Q: How can a nanobody grip a site made mostly of loops, where aromatic rings and prolines lie alongside acidic side chains and backbone groups that need polar partners? The target is a bacterial DUF427 domain-containing protein.

Target sequence: MAEHGGFSNEDHPITVEPTGRPVRVEVDGRRIAETTSASTLREAGYPPVHYVPLTDVDPALLRRSETTTYCPFKGTASYYDLVPEGGTVLTDAVWAYEEPYPGVAAIAGLVAFDPARVRTEPVGG

Starting nanobody: QLQLVESGGGLVQAGGSMRLSCAASRNIDLYLMGWHRQAPGKQRELVAKINGVGTNYADSVKGRFTISRDNTKNTVYLQMNSLKVEDTAVYYCAAIYYPRGSLYWGQGTQVTVSS

Structure prediction before any mutation:
Amino acid sequence: MAEHGGFSNEDHPITVEPTGRPVRVEVDGRRIAETTSASTLREAGYPPVHYVPLTDVDPALLRRSETTTYCPFKGTASYYDLVPEGGTVLTDAVWAYEEPYPGVAAIAGLVAFDPARVRTEPVGG
Amino acid sequence: QLQLVESGGGLVQAGGSMRLSCAASRNIDLYLMGWHRQAPGKQRELVAKINGVGTNYADSVKGRFTISRDNTKNTVYLQMNSLKVEDTAVYYCAAIYYPRGSLYWGQGTQVTVSS
Repeated sequence: MAEHGGFSNEDHPITVEPTGRPVRVEVDGRRIAETTSASTLREAGYPPVHYVPLTDVDPALLRRSETTTYCPFKGTASYYDLVPEGGTVLTDAVWAYEEPYPGVAAIAGLVAFDPARVRTEPVGG
Repeated sequence: QLQLVESGGGLVQAGGSMRLSCAASRNIDLYLMGWHRQAPGKQRELVAKINGVGTNYADSVKGRFTISRDNTKNTVYLQMNSLKVEDTAVYYCAAIYYPRGSLYWGQGTQVTVSS
């Protein structure tokens, strides 16, 4: 495999830094997670993605999926369905890089949520 | 699941031009889009990409190839000018959904440059 699935890291900057504020995760106005330990990933000029510690998400809301995907810059992602109480199951709405590439090692143990279906926002400030 | 379909390949004489198209099955606003190619007996290599900060090209195609996108048509193009026999390859469209970074590939289109 050429560099990271044939993609060069040149001109594809990624940074991961502590968010520095509480982060709330909501579906249909219901809070499903809140943490003070989130990290913000910024990639190649795209809007930021806030990663939340998996341990700060109620495991009853998560159902492990068989889906995996590959990112040439971050590695292989695994997925969970989000299962809100009384709500519609959101298939593959949660992903994790369990063994991220060294350049993004800080997101190990964290998860992110599909912004089309889940609101993940820093609060305060 | 994003589907990518390449078109526009075929046979062209050296020095000629060709435009490849990649039609996406959904909105591509939040995708890094790219073109790769694989010549016989070689590894797949990046040709051109377009992301949130701009475009990037392999050295071997700079000045000859141009990537562009039309998000209203969910389509990415590769304009290839001054083609050389060395450009002969299967050309693949690639897309990365930036929020999670998931990579998708098209099935490829053959470009054959004859001398």

A: It has to cover the rings while satisfying the polar groups. All structures and binding outcomes here come from computation, not measurement. Numbering runs sequentially along each chain, without an antibody scheme.

At the start, the binder's Leu32, His36, Leu46, Ala94, Ile96 and Leu103 surround target Phe7. CDR1 and CDR2 backbones hydrogen-bond to target Tyr46, while CDR3 reaches across to target Tyr70, Trp95 and Pro115. Each round is compared with the baseline, the best design so far.

Q: The first round is N51G. In CDR2, Asn51 hydrogen-bonds to the backbone of target Asp11 and rests against Ala44 and Tyr46. How does the variant fare?

A: It is predicted to fare about equally, so the baseline stays. Glycine only grazes target Tyr46, and neighbouring hydrogen bonds to the target backbone at Glu10 and Ala44 disappear. The contacts don't explain why this costs so little.

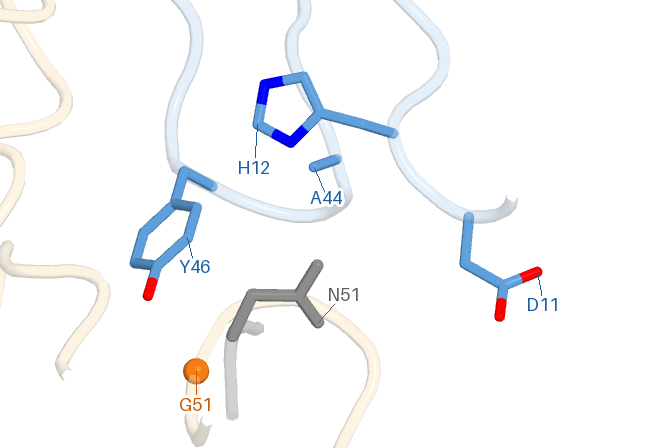
N51G is shown with the old side chain gray, the new residue orange, and target Asp11, His12, Ala44 and Tyr46 blue. In every panel, a dashed line is a polar contact in that particular model; the description keeps to bonds found in a majority of the models.

Q: What's the likely effect of V53G? This CDR2 valine leans on target Ala44.

A: Likely a loss in binding, so valine stays. Glycine has no lasting contact. Binder Lys49 and Asn51 lose their hydrogen bonds to the target backbone, although new polar contacts appear, including a salt bridge from Lys49 to target Asp11. Valine may help hold CDR2 in shape.

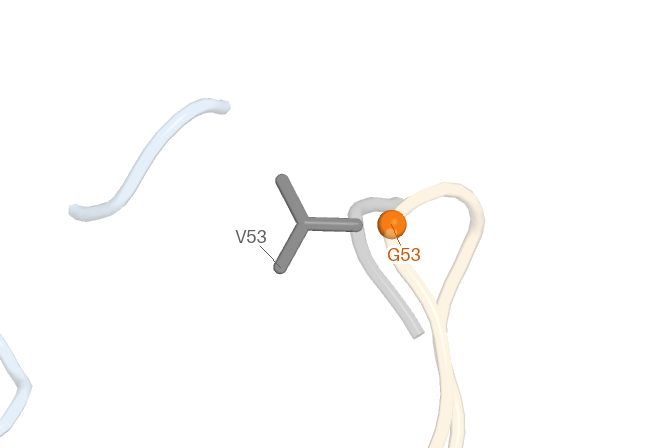
V53G is shown with the old binder laid onto the new pose.

Q: Next come K49S and P99I together. Lys49 in CDR2 hydrogen-bonds to the target backbone at Ser8 and Glu10, and Pro99 in CDR3 touches target Pro115. Summarise the consequence.

A: Predicted binding is essentially unaltered, and neither is kept. Ser49 trades those bonds for contact with target Phe7, while Ile99 reaches target Trp95 as well as Pro115. The substitutions could each be neutral, or they could cancel.

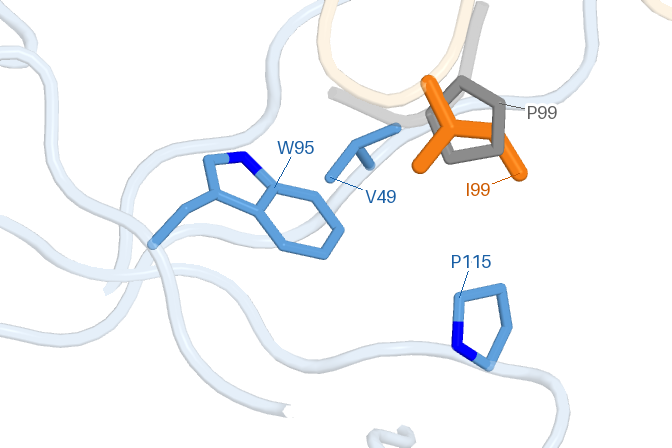
P99I is shown with target Val49, Trp95 and Pro115.

Q: Ser102 in CDR3 sits against target Thr69. How does S102Y compare with the baseline?

A: It is predicted to fare far worse and is dropped. No reliable bound arrangement emerges, so new contacts can't be described. There may be too little room for a ring.

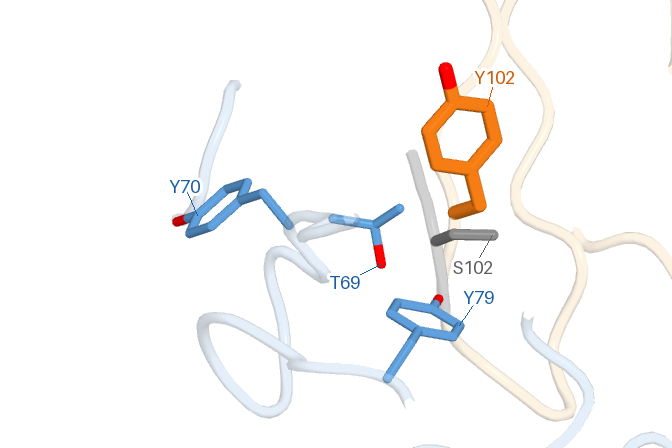
S102Y is shown with target Thr69, Tyr70 and Tyr79.

Q: In CDR2, the backbone of Gly52 hydrogen-bonds to target Tyr46 and the backbone of Ala44. What is G52L likely to do?

A: Likely a gain in binding, and it joins the baseline. Those hydrogen bonds go, but leucine lies against target Tyr46, and binder Leu30 meets target Pro47. Covering this nonpolar surface probably outweighs the loss.

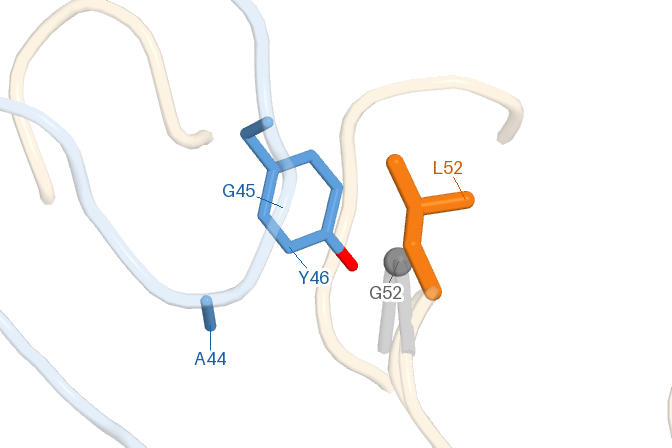
G52L is shown with target Ala44, Gly45 and Tyr46.

Q: Ile96 in CDR3 contacts target Phe7, Pro72 and Phe73. What is the consequence of I96M?

A: Greatly reduced binding is predicted, so isoleucine remains. The variant has no dependable placement on the target. Methionine is also hydrophobic, but its longer, flexible chain may suit this patch less than a compact, branched one.

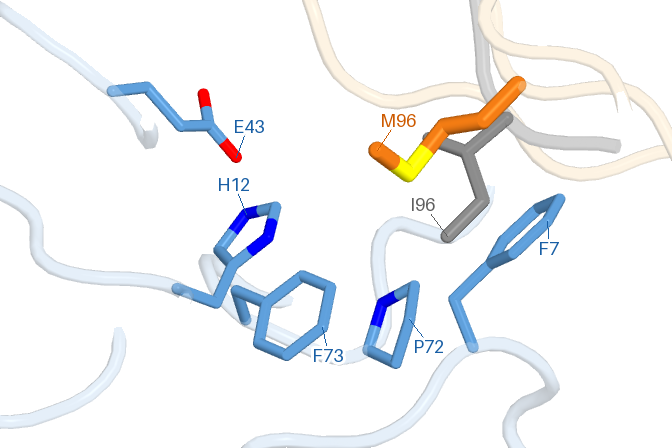
I96M is shown with target Phe7, His12, Glu43, Pro72 and Phe73.

Q: Tyr98 in CDR3 now hydrogen-bonds to target His12 and lies against His12, Glu43 and Tyr46. How does Y98R fare?

A: Far worse in the prediction, and it is set aside. Arginine keeps the His12 bond and forms a salt bridge with target Glu43, but its positive charge lands near target Lys74. Binder Leu32 also loses target Phe73, and Lys49 loses its bonds to the target backbone. Repulsion and the missing ring plausibly cost more than the salt bridge returns.

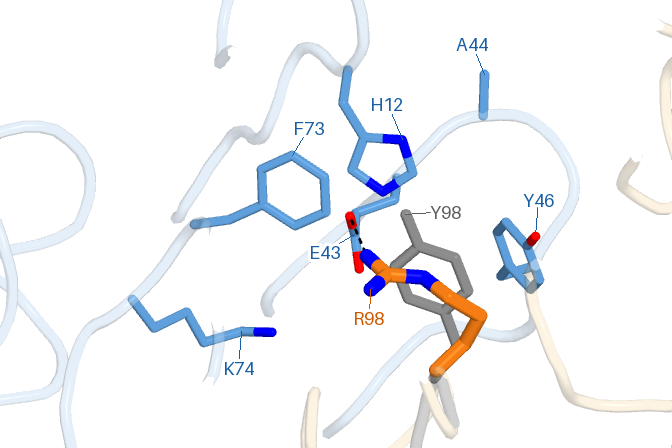
Y98R is shown with target His12, Glu43, Ala44, Tyr46, Phe73 and Lys74.

Q: What's the likely effect of S102A, at the binder serine touching target Thr69?

A: Likely a gain in binding, and it is carried forward with Leu52. Alanine touches the same threonine, so the contacts alone don't explain the gain. Given the tyrosine result, the position seems to prefer something small and nonpolar.

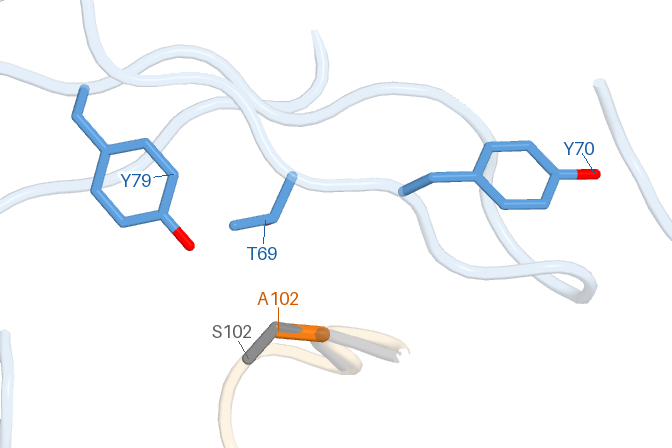
S102A is shown with target Thr69, Tyr70 and Tyr79.

Q: This round pairs N51G with I96V. In the baseline, Asn51 bonds to the backbone of target Asp11 and touches Tyr46, while Ile96 meets target Pro72 and Phe73. Sum up the result.

A: Enhanced binding is predicted, and both enter the baseline. Gly51 just brushes target Tyr46, Val96 sits against target Phe7 and Pro72, and binder Ala94 regains contact with Phe7. The smaller residues may let that ring settle closer. N51G alone is neutral on an earlier baseline, which hints at valine's role without isolating it.

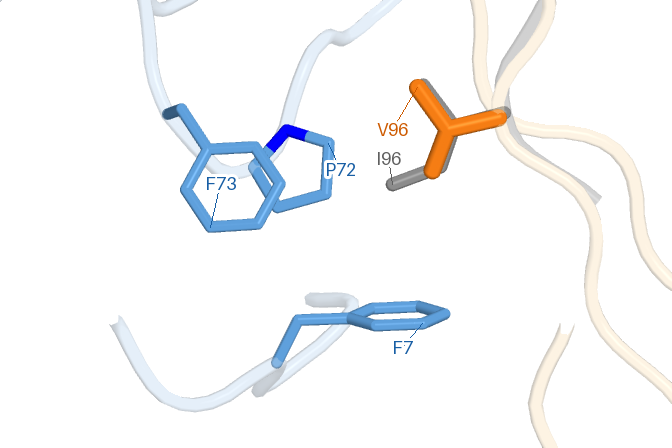
I96V is shown with target Phe7, Pro72 and Phe73.

Q: Gly101 in CDR3 only skims target Tyr70, Cys71, Pro72, Lys74 and Tyr97. How does G101E fare?

A: It is predicted to fare far worse, with no trustworthy bound structure, so glycine stays. Glutamate may not fit here, or the loop may need a backbone bend that glycine adopts more easily.

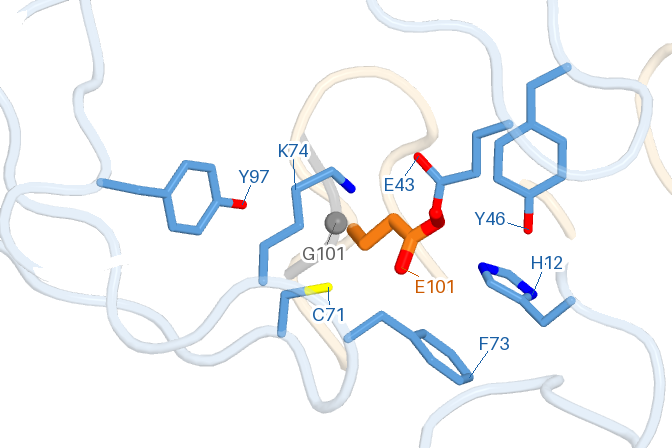
G101E is shown with target His12, Glu43, Tyr46, Cys71, Phe73, Lys74 and Tyr97.

Q: What's likely from L30M with V96L? Leu30 in CDR1 covers target Tyr46 and Pro47, and Val96 touches target Phe7 and Pro72.

A: Likely a large loss in binding, so neither is kept. Met30 retains only Pro47, and Leu96 leaves Phe7 to lie against target Cys71, Pro72 and Phe73. The backbones of binder Tyr31 and Leu32 lose their hydrogen bonds to target Tyr46. CDR1 appears to be displaced, though either substitution could be responsible.

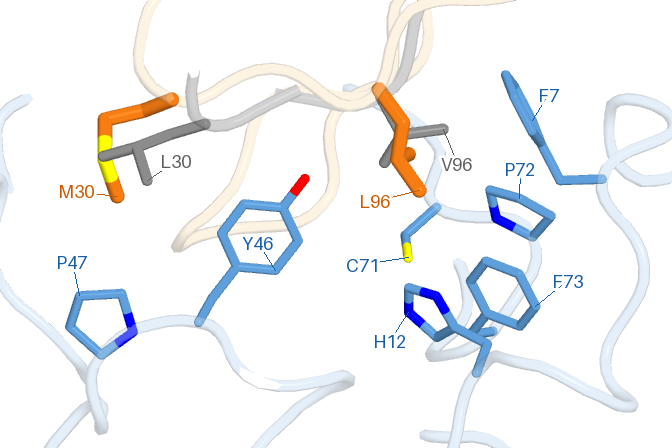
V96L and L30M are shown with target Phe7, His12, Tyr46, Pro47, Cys71, Pro72 and Phe73.

Q: Leu103 in CDR3 touches target Tyr70 and Pro72, pairing backbone to backbone with Tyr70. Summarise the consequence of L103F.

A: Sharply reduced binding is predicted, and leucine remains. Phenylalanine keeps those contacts and adds target Phe7, while binder Val53 loses touch with target Asp11. That hardly explains so large a drop, though the ring might crowd the patch.

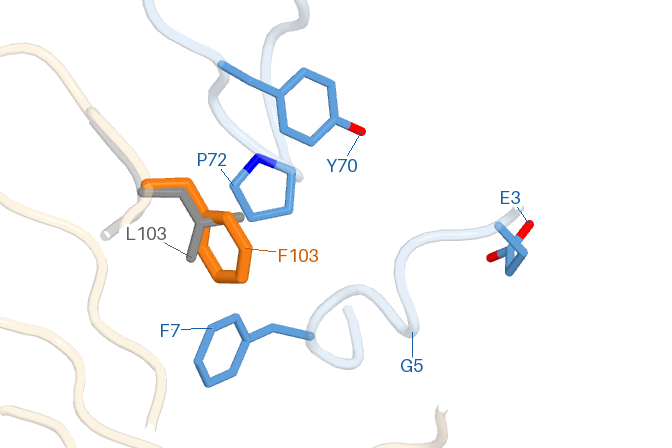
L103F is shown with target Glu3, Gly5, Phe7, Tyr70 and Pro72.

Q: Asn56 in CDR2 hydrogen-bonds to target Glu10 and Asp11. How does N56H compare?

A: It is expected to fare worse and is not adopted. Histidine keeps the Glu10 bond and touches target Ser8, but loses the Asp11 bond. Binder Val53 also parts from target Asp11 and Ala44. The smaller amide probably fits this acidic loop better.

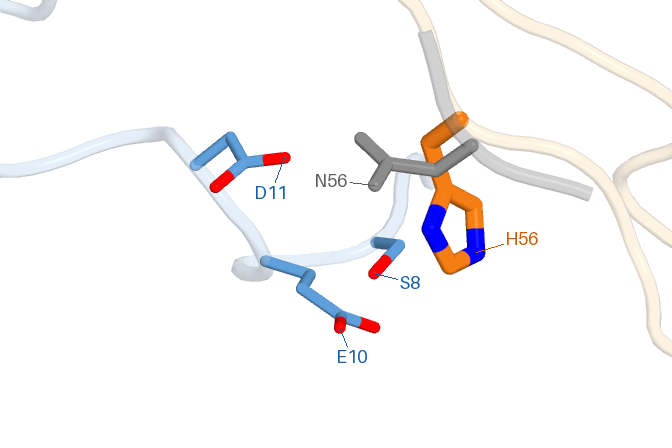
N56H is shown with target Ser8, Glu10 and Asp11.

Q: Binder Tyr98 now hydrogen-bonds to target His12 and Glu43 and rests on Tyr46. What's the likely effect of Y98F?

A: Likely no real change, so tyrosine stays. Phenylalanine gives up the hydrogen bonds but nestles among target His12, Glu43, Tyr46 and Phe73. Together with the arginine result, this suggests the ring matters more than the hydroxyl.

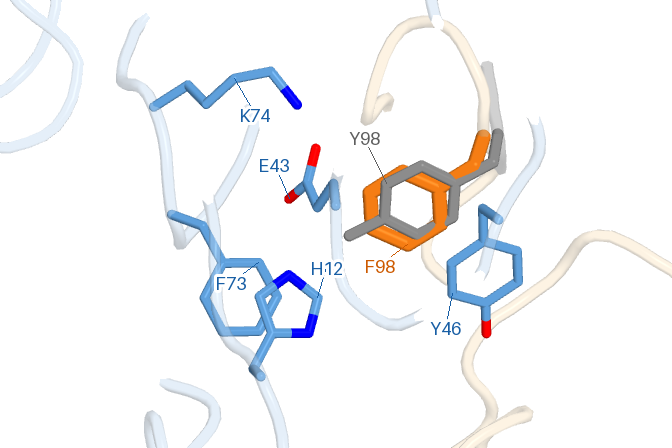
Y98F is shown with target His12, Glu43, Tyr46, Phe73 and Lys74.

Q: Binder Pro99 now lies against target Trp95 and Pro115. What follows from P99G?

A: Much weaker predicted binding, so proline is retained. Glycine makes only glancing contacts, and neighbouring Tyr98 loses its hydrogen bonds to target His12 and Glu43. Since isoleucine is tolerated here alongside K49S, the need may be for nonpolar bulk and a restrained backbone, which either residue could supply.

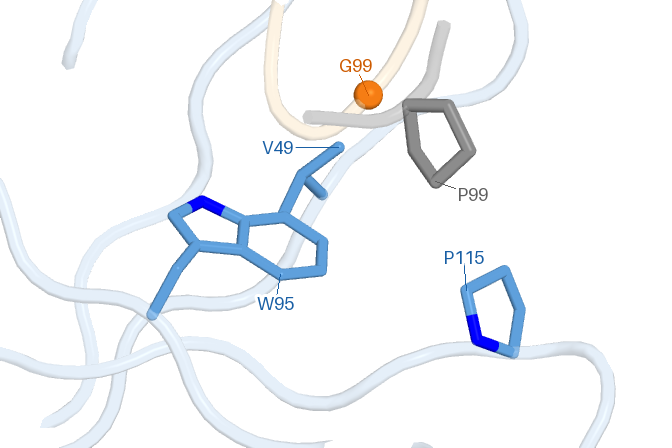
P99G is shown with target Val49, Trp95 and Pro115.

Q: Leu32 in CDR1 touches target Phe7 and Phe73, and its backbone bonds to target Tyr46. How does L32N fare?

A: Far worse by prediction, and the baseline holds. No convincing bound arrangement emerges. Asparagine is roughly leucine's shape, but burying its amide between nonpolar rings probably strips away water without offering new hydrogen bonds.

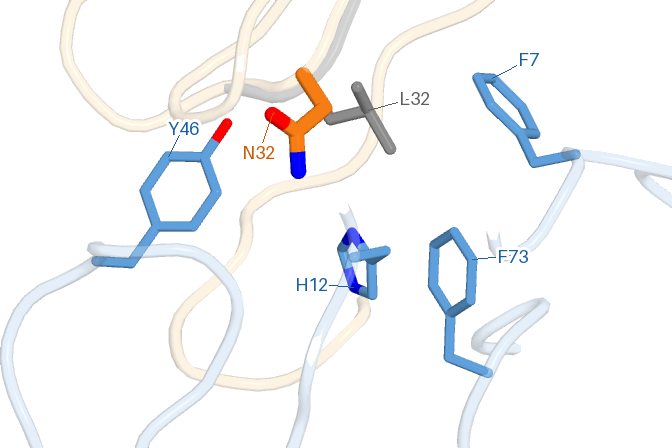
L32N is laid onto the earlier design's pose, with target Phe7, His12, Tyr46 and Phe73.

Q: What's the likely effect of L52F with R100K? Leu52 covers target Tyr46. Arg100 in CDR3 lies along target Tyr79 and Trp95, hydrogen-bonding to Tyr79 and, through its backbone, to target Tyr97.

A: Likely a loss in binding, and neither is adopted. Phe52 touches target Gly45 and Tyr46, while Lys100 keeps arginine's contacts except the Tyr79 hydrogen bond. The cause could be that missing bond, the bulkier ring, or both.

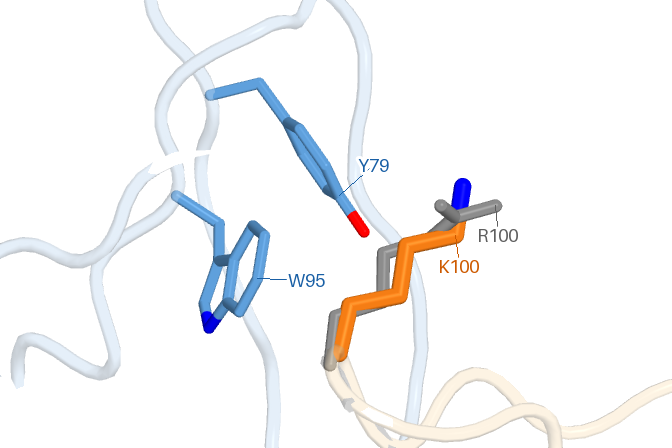
R100K is shown with target Tyr79 and Trp95.

Q: Which design is best overall?

A: The one carrying N51G, G52L, I96V and S102A. It is predicted to bind far better than the start, with a confidently modelled interface.

Final nanobody: QLQLVESGGGLVQAGGSMRLSCAASRNIDLYLMGWHRQAPGKQRELVAKIGLVGTNYADSVKGRFTISRDNTKNTVYLQMNSLKVEDTAVYYCAAVYYPRGALYWGQGTQVTVSS

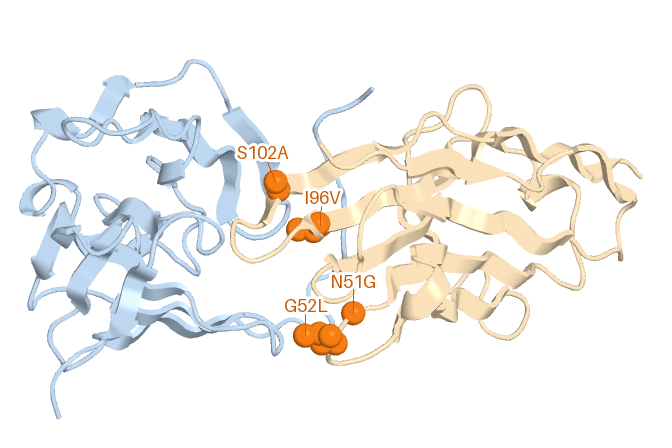
The final complex is shown with the target pale blue, the binder pale orange, and side chains that differ from the start as orange spheres.

Q: What does this target want from a binder?

A: The predictions favor closely fitted nonpolar cover for target Phe7, Pro72 and Phe73. That means leucine at binder positions 32 and 103 and a compact, beta-branched residue at 96, supported by framework His36 and Leu46. Around target Tyr46, they favor leucines at 30 and 52, intact CDR1 backbone hydrogen bonds, and an aromatic ring at 98.

Near target Tyr79 and Trp95, the favored design has nonpolar bulk at 99 and arginine at 100, followed by glycine at 101 and alanine at 102. Along the acidic loop, it keeps Asn56 for hydrogen bonding and Val53 for support, while position 51 can do without a side chain.

The predictions disfavor a polar residue at 32, long side chains at 96, arginine at 98, glutamate at 101, rings at 56, 102 or 103, and glycine at 53 or 99. Even an added contact or salt bridge can come with weaker predicted binding, so each substitution has to be judged by the fit of the whole interface.